A single tyrosine, carried on a loop of the target, meets the nanobody's framework and all three of its binding loops (CDR1, CDR2 and CDR3). The target is a DUF1330 domain-containing protein from Pseudomonadota.

Target sequence: MTTFAVFVQASVTDPEALDRYSALTPAARGAHPLEPLAFYCPPEGLAGHPVDGIAILSYPTMEAAKAGYRAPRYRAALPHRLQGTTGQVHLVAGTDG

Starting nanobody: QVQLQESGGGLVQAGDSLRLSCTTSGSTSDIIGVGWFRQAPGEEREFGASILSNGRTNYADSVKGRFTISRDNAKNTVYLQMNSLKAEDTAVYYCAATEGFFPPPYNRPPYWGQGTQVTVSS

The predicted pose of the binder on its target:
């Protein structure tokens, strides 16, 4: 079942840490295909707390997405994201169609 | 290791068109998106347009309808066709690329070109 990853960047707390995270993400390639659905473009907030950015990607399965998140090369990058931004990362199973 | 090179900038008059090119080289097979950003003097760098590996495109409201992003995979080149240029389009234009399994932060892709100046005189 297709799984969506939703990355919410609420605010930047350490821009240098985010630059370190960004520099490490290319090495964190997964073995499974992904489909980029949204990123770069600033979100338009309609309600609730404003956020700096949203990225949406899809993965073929929940297992593939979790494997990528847990991979050693991504885990090396992850502390820099956690230092540099407030926000959330969620995985959710999609529906057919 | 992805390298980006912009070209096509210059001085034009309001109402003119320009086409920018962003040529990618190096290990390009894992690029998931290419974006064009711009920075006017004294301003922060802002998103302009993007094209993702699956062909999806998006545009900032300020350029939608006037700018068109496109890609020629055989040449490893992304183009930004800029029509009906206005003085407020004057900026350094940067292309940027993202690769990896999880995306970088919002406006901090890992790879950037050196920029190309676009100046629109009125």
């Amino acid at each position: 079942m297709t799984t969506f990853a939703v990355f919410v960047q609420a605010s930047v707390t350490d821009p240098e840490a985010l630059d370190r995270y960004s520099a490490l993400t290319p090495a964190a390639r997964g073995a499974h295909p992904l489909e980029p659905l949204a990123f770069y473009c600033p979100p338009e907030g309609l309600a609730g707390h404003p956020v700096d950015g949203i990225a949406i990607l899809s993965y073929p399965t929940m297992e593939a997405a979790k494997a990528g998140y847990r991979a050693p090369r991504y885990r090396a990058a992850l502390p820099h994201r956690l230092q540099g931004t407030t926000g959330q990362v969620h995985l959710v199973a999609g529906t057919d169609g | 290791q992805v390298q980006l090179q912009e070209s096509g900038g210059g001085l034009v008059q309001a109402g003119d068109s320009l086409r920018l090119s962003c040529t990618t080289s190096g290990s390009t097979s894992d690029i998931i998106g290419v974006g064009w950003f711009r920075q006017a003097p004294g301003e922060e760098r802002e998103f302009g347009a993007s094209i993702l590996s699956n062909g999806r495109t998006n545009y900032a409201d300020s350029v939608k309808g006037r700018f068109t992003i496109s890609r020629d995979n055989a040449k490893n080149t992304v183009y930004l066709q800029m029509n009906s240029l206005k003085a407020e389009d004057t900026a350094v234009y940067y292309c940027a690329a993202t690769e990896g399994f999880f995306p970088p932060p919002y406006n901090r892709p890992p790879y950037w070109g050196q920029g190309t100046q676009v100046t629109v005189s009125s």

The tyrosine is target Tyr40, with residues numbered sequentially along each chain and not by an antibody scheme. Nearby, the binder's CDR2 lies along a target strand at Glu35 to Leu37, while its CDR3, rich in prolines and aromatic rings, spreads over helices and strands. All structures here are computer models, and all effects on binding are predicted from them, not measured. Each design makes one substitution in the parent sequence, the best binder found up to that point.

Gly100Tyr, in CDR3, is likely a setback. The glycine only grazes target Thr25, Pro26, Ala28 and Leu34. Tyrosine packs against Leu34, but the binder's adjacent Phe101, despite some new packing, loses its backbone hydrogen bond with target Ala28, and binder Gly33 loses its bond to target Tyr40. The ring seems to fit only by shifting its neighbors.

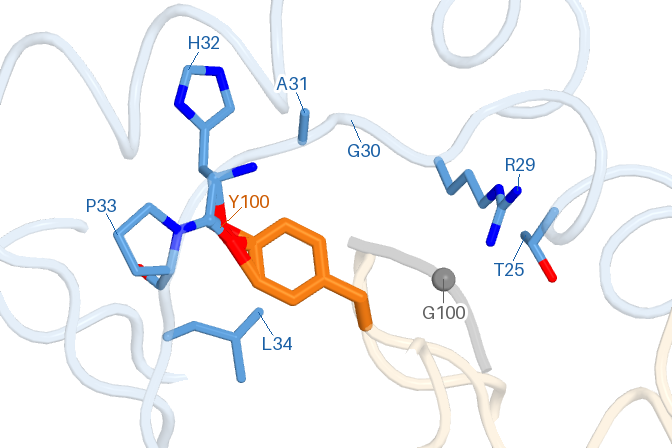
Gly100Tyr near target Thr25, Arg29 and Leu34, with the old residue in gray, the new in orange and target residues in blue. Each close-up shows one of several predicted models, with close polar atoms joined by dashes; the text counts only contacts that most of the models share.

Tyr106Phe, also in CDR3, is predicted to outperform the parent sequence. The tyrosine lies against target Tyr40, Pro42, Asp52 and Gly53, but its hydroxyl makes no hydrogen bond to the target. Phenylalanine stays against Pro42, Asp52 and Gly53, and its backbone now bonds to target Gln9. Burying an unpartnered polar group costs energy, so removing the hydroxyl may explain the gain. This design becomes the parent sequence.

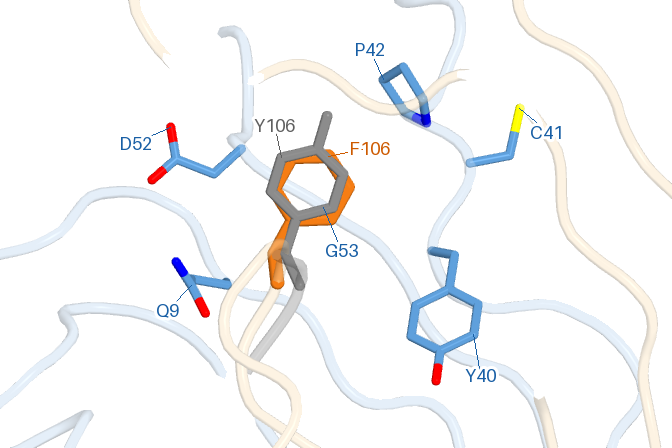
Tyr106Phe among target Gln9, Tyr40, Pro42, Asp52 and Gly53.

The CDR2 substitution Leu52Asn is computed to be strongly affinity-reducing. Both side chains rest on target Pro36 and Phe39, but asparagine offers a polar amide to a nonpolar surface, probably a poor exchange for leucine. Nearby, binder Asn54 and Arg56 lose their packing on target Pro36 and Leu37. The parent sequence keeps leucine.

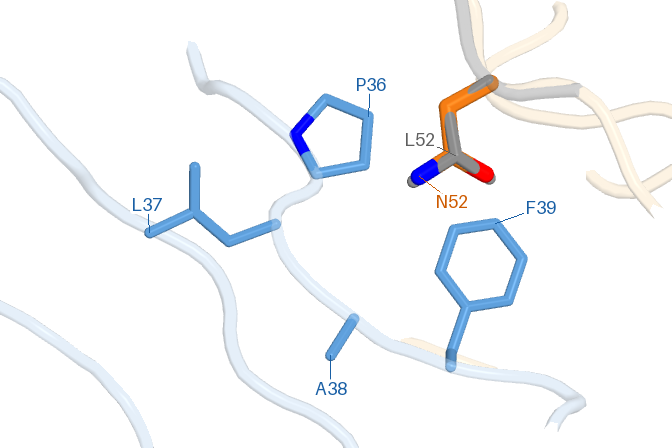
Leu52Asn beside target Pro36, Leu37 and Phe39.

With Tyr111Trp, at the end of CDR3, predicted binding deteriorates sharply. Either ring packs on target Pro26, so the larger one finds no new partner. Although the backbone of binder Pro103 gains hydrogen bonds, CDR1 loses the Asp30 salt bridge to target Arg29 and the Gly33 bond to target Tyr40. The extra bulk may disturb how the binder sits.

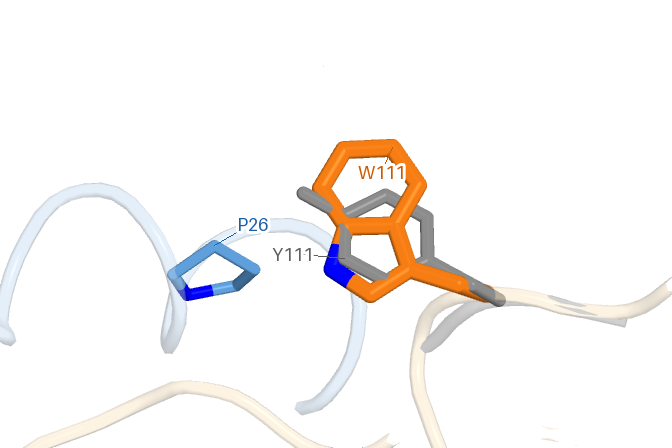
Tyr111Trp next to target Pro26.

Gly100Met is likely a large setback. The glycine has only glancing contacts, and methionine does little more, brushing target His32 and Leu34. Meanwhile, binder Gly33 loses its bond to target Tyr40, and binder Arg56 its salt bridge to target Glu35. Even a flexible side chain appears hard to accommodate here.

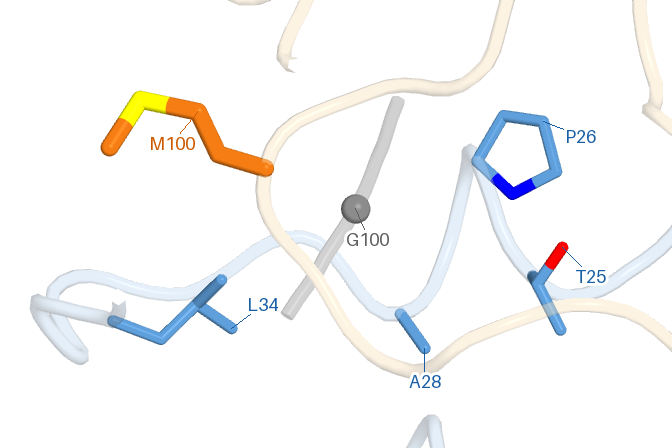
Gly100Met near target Thr25, Pro26, Ala28 and Leu34.

Set against the parent sequence, Ile32Trp in CDR1 is expected to perform better. Isoleucine packs only on target Phe39, whereas the broad indole of tryptophan spans Leu34, Pro36, Phe39 and Leu57. Binder Glu99 also gains a salt bridge to target Arg29. Fuller coverage of this hydrophobic patch apparently outweighs some lost contacts and the approach of binder Asp61 to the like-charged target Glu44. The parent sequence now carries both Trp32 and Phe106.

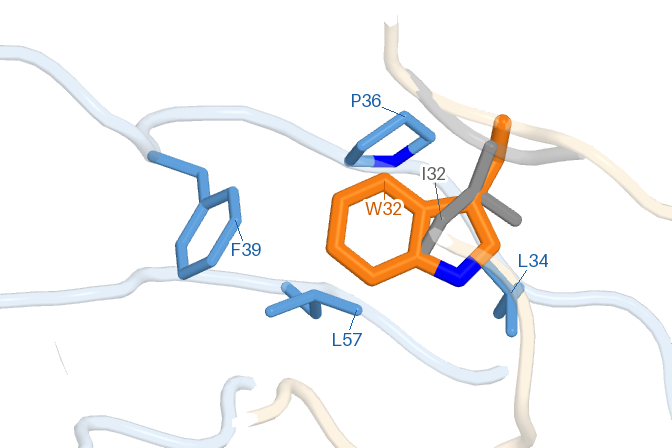
Ile32Trp against target Leu34, Pro36, Phe39 and Leu57.

The model classes Arg108Phe, in CDR3, as affinity-reducing. Arginine packs on target Pro15 and Leu18 while forming a salt bridge with Asp19. Phenylalanine preserves the packing and reaches target Val12, but cannot pair with the acid, and binder Gly33 again loses its bond to target Tyr40. This helix seems better served by a long side chain with a positive tip.

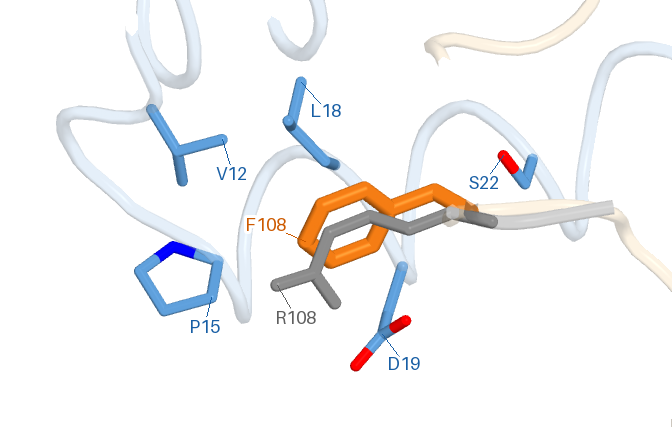
Arg108Phe beside target Val12, Pro15, Leu18, Asp19 and Ser22.

For Phe106Arg, computed binding falls far below that of the parent sequence. In the current parent, the ring packs on target Gln9, Tyr40, Cys41, Pro42, Asp52 and Gly53. Arginine retains packing only on Tyr40 and Asp52, and it bonds to the backbone of Asp52 without forming a salt bridge. A nearby acid is evidently not reason enough to replace a well-seated ring with a charge.

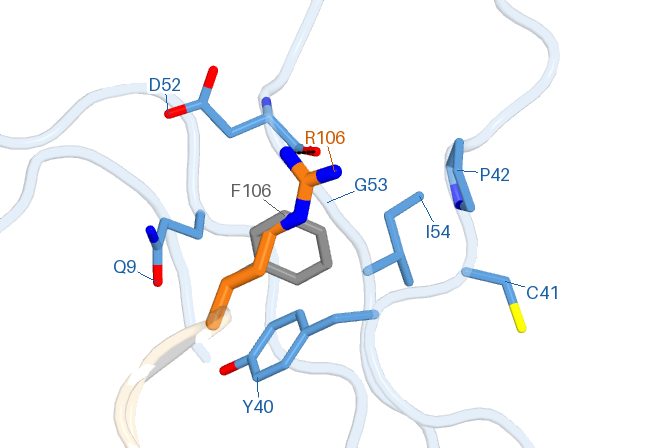
Phe106Arg among target Gln9, Tyr40, Pro42, Asp52 and Gly53.

Phe106Trp is likely a wash. Like phenylalanine, tryptophan covers target Tyr40, Cys41, Pro42 and Gly53. It gives up the contacts with Gln9 but reaches Phe39 and hydrogen-bonds to the backbone of Asp52. The site appears to accept a larger ring whose polar group finds a partner. With no clear gain, phenylalanine stays.

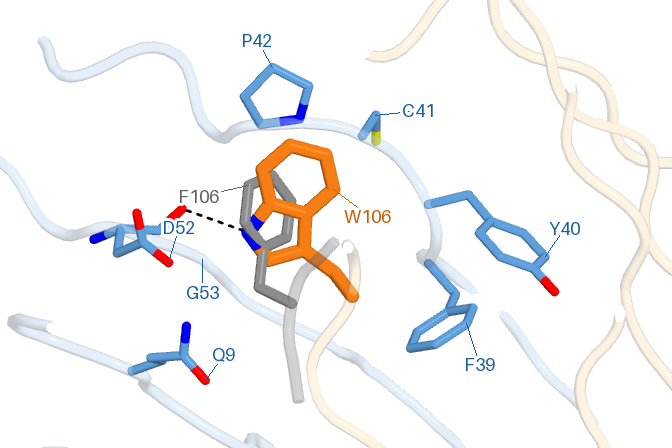
Phe106Trp among target Gln9, Phe39, Tyr40, Pro42 and Asp52.

Pro110Phe, in CDR3, is predicted to underperform the parent sequence by a wide margin. Proline rests on target Pro26, while phenylalanine lies against Tyr21, Ser22 and Thr25 instead. Binder Glu99 also leaves Pro26, and binder Gly33 and Leu52 lose contacts with target Tyr40. The new packing probably cannot repay the loss of a compact residue that restrains the loop.

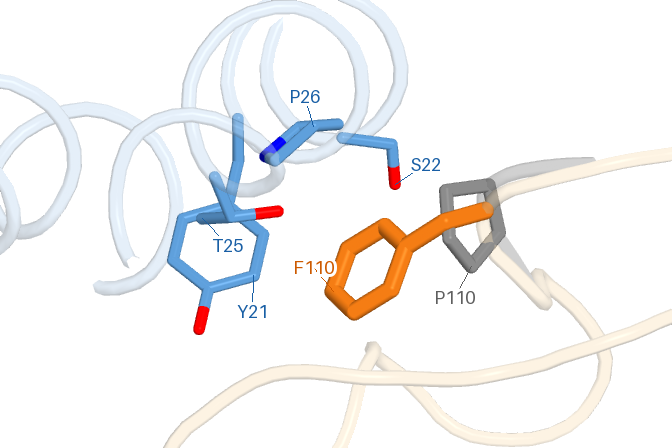
Pro110Phe near target Tyr21, Ser22, Thr25 and Pro26.

By prediction, Gly100Arg is a strongly affinity-reducing substitution. Where glycine scarcely meets the target, arginine reaches out to form a salt bridge with Glu35. However, binder Trp32 loses its packing on target Leu34 and Leu57, and the Gly33 bond to target Tyr40 disappears. Aromatic, aliphatic and charged replacements all fare worse than glycine, which suggests that the limitation is space or backbone shape.

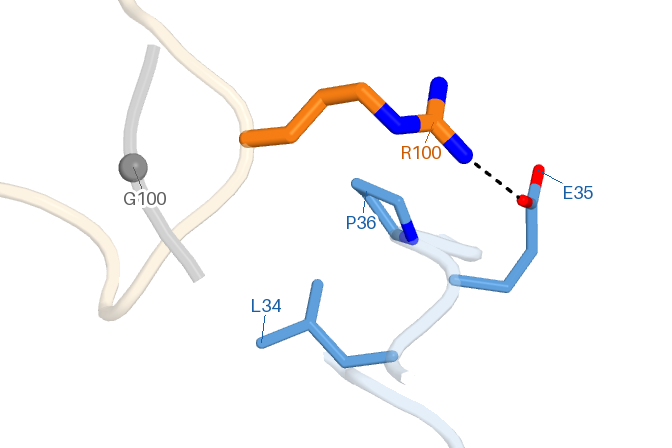
Gly100Arg near target Leu34, Glu35 and Pro36, with the old binder laid onto the new pose.

Modelled binding deteriorates with Phe102Tyr, in CDR3. Phenylalanine sits among target Phe7, Tyr59, Gly68, Tyr69 and Tyr74. Tyrosine keeps the aromatic neighbors and bonds to the backbone of Ala65, but loses Gly68. In so aromatic a pocket, the new bond may not cover the cost of stripping water from the hydroxyl.

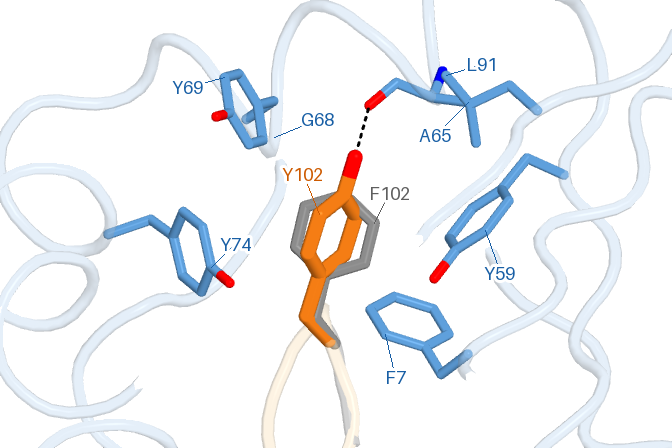
Phe102Tyr among target Phe7, Tyr59, Ala65, Tyr69 and Tyr74.

Pro104Arg is likely a major setback. The proline, in the middle of three consecutive CDR3 prolines, packs on target Ser22 and Phe39. With arginine, no reliable bound arrangement emerges, so new contacts cannot be interpreted. Either the long charged side chain or the loss of proline's rigidity could be responsible.

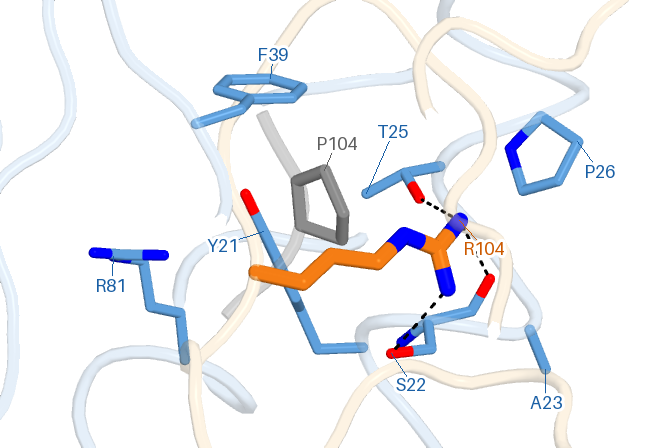
Pro104Arg near target Tyr21, Ser22, Thr25 and Phe39.

Compared with the parent sequence, Trp32Thr is expected to perform far worse. Threonine only skims target Pro36 and Phe39 and cannot reach Leu34 or Leu57, all of which tryptophan covers. Binder Glu99 also loses its salt bridge to target Arg29, and binder Phe101 its bond with target Ala28. Together with the isoleucine comparison, this suggests that the patch rewards a broad hydrophobic surface.

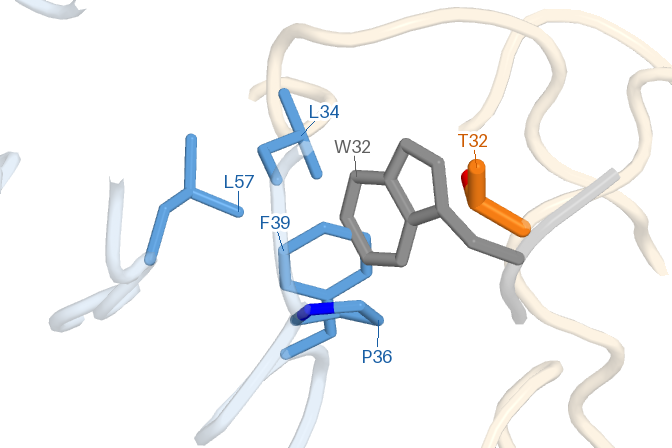
Trp32Thr beside target Leu34, Pro36, Phe39 and Leu57.

Pro104Gly falls in the strongly affinity-reducing class of predictions. Glycine removes the ring that rests on target Ser22 and Phe39, and again the model cannot place the binder with confidence. Since glycine has neither bulk nor charge, the simplest reading of both substitutions is that proline itself matters, through its packing, its hold on the loop, or both.

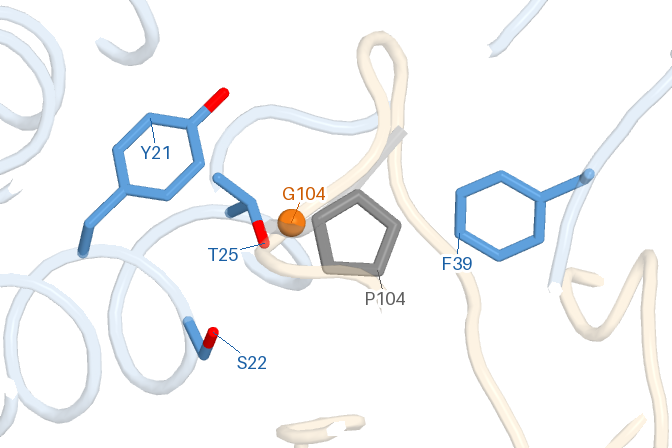
Pro104Gly near target Tyr21, Ser22, Thr25 and Phe39.

With Asn54Arg, in CDR2, predicted binding remains essentially unchanged. Asparagine hydrogen-bonds to target Glu35 and the backbone of Pro36. Arginine simply lies against Glu35, without a salt bridge. The original bonds may be worth little more than the bonds to water that they replace. The parent sequence retains asparagine.

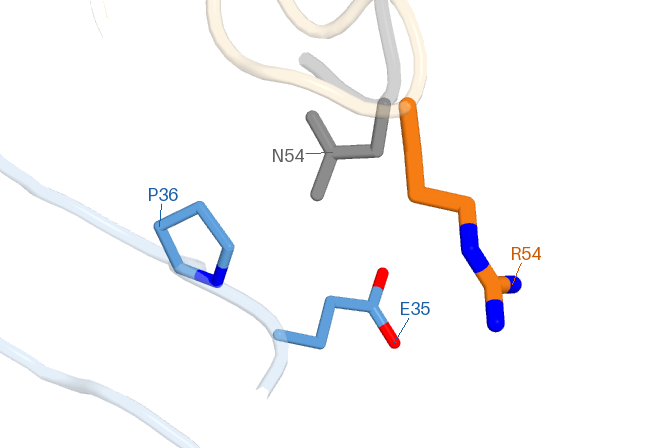
Asn54Arg beside target Glu35 and Pro36.

Asn58Trp, also in CDR2, is likely a setback. Both residues pack on target Cys41 alone. With tryptophan present, the binder's framework Phe47 loses its packing on target Cys41 and Pro42, and binder Gly33 its bond to target Tyr40. The indole seems to crowd a loop that is already well covered.

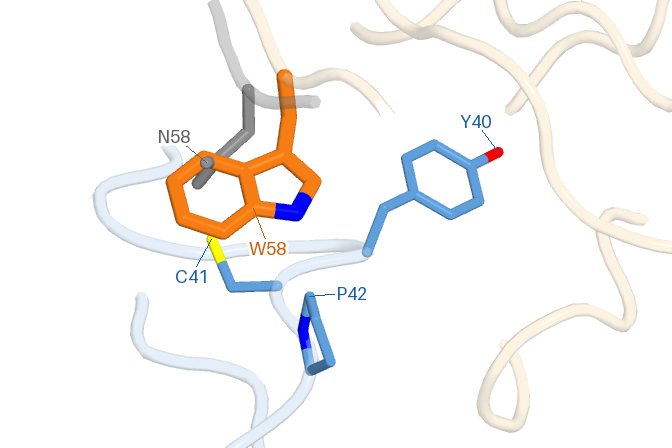
Asn58Trp next to target Tyr40, Cys41 and Pro42.

Phe101Ile, in CDR3, is computed to underperform the parent sequence. Isoleucine preserves the backbone hydrogen bonds to target Ala28 and Tyr59, and packs on Ala28, Gly30 and Tyr59. It loses the ring's contacts with Arg29, His32, Ala65 and Gly68. The shorter, branched side chain probably cannot bridge the target's loop and helix as phenylalanine does.

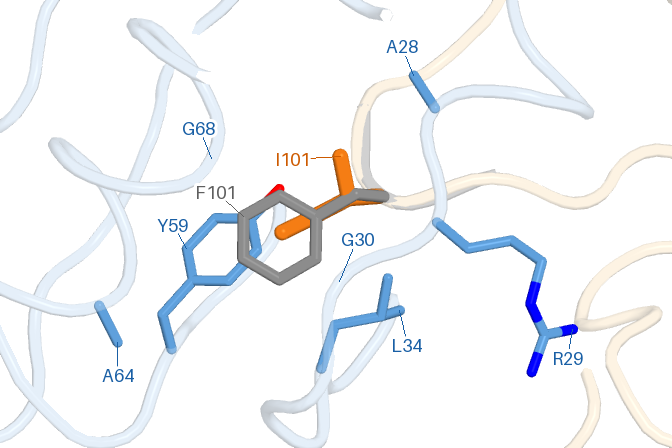
Phe101Ile among target Ala28, Arg29, Gly30, Tyr59 and Gly68.

Val34Ile, in CDR1, is predicted to be affinity-neutral. Valine and isoleucine each make only marginal contact with target Tyr40, so the added carbon has little to act on. Valine stays.

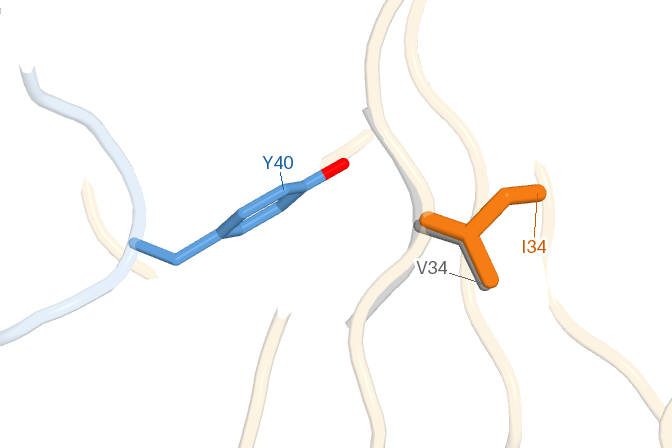
Val34Ile near target Tyr40.

The best design overall combines Tyr106Phe and Ile32Trp. It has a confidently modelled interface and is predicted to bind far better than the starting nanobody.

Final sequence: QVQLQESGGGLVQAGDSLRLSCTTSGSTSDIWGVGWFRQAPGEEREFGASILSNGRTNYADSVKGRFTISRDNAKNTVYLQMNSLKAEDTAVYYCAATEGFFPPPFNRPPYWGQGTQVTVSS

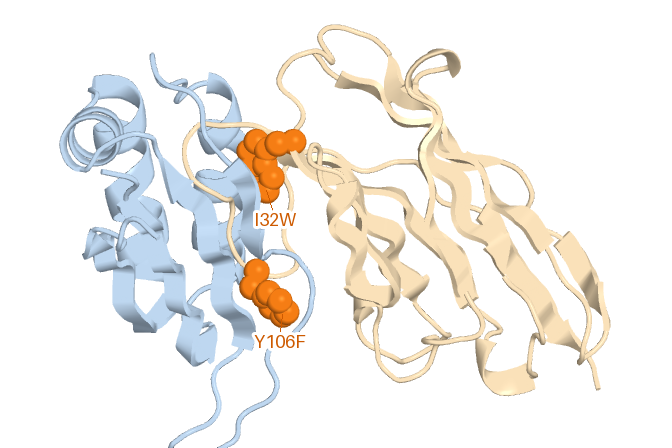
The whole final complex, with the target in pale blue, the binder in pale orange and the side chains that differ from the start as orange spheres.

For this target, the predictions favor hydrophobic side chains matched to the available space. Binder position 32 is best filled by tryptophan, covering target Leu34, Pro36, Phe39 and Leu57, with a nonpolar leucine nearby at binder position 52. In CDR3, phenylalanine is preferred at 101 and 102, and phenylalanine or tryptophan at 106, beside target Tyr40 and Pro42. Binder Gly100, Pro104 and Pro110 are best retained, probably because they shape the loop, as is Arg108, which pairs with target Asp19. Binder positions 34 and 54 tolerate the substitutions tried.

The predictions disfavor added bulk at binder positions 58, 100, 110 and 111, small or polar residues at 32 and 52, hydroxyls on the rings at 102 and 106, and arginine at 106. They also favor leaving the contacts around target Tyr40 intact, since many of the designs predicted to be weaker lose its hydrogen bond to the backbone of binder Gly33, even when they gain a contact elsewhere.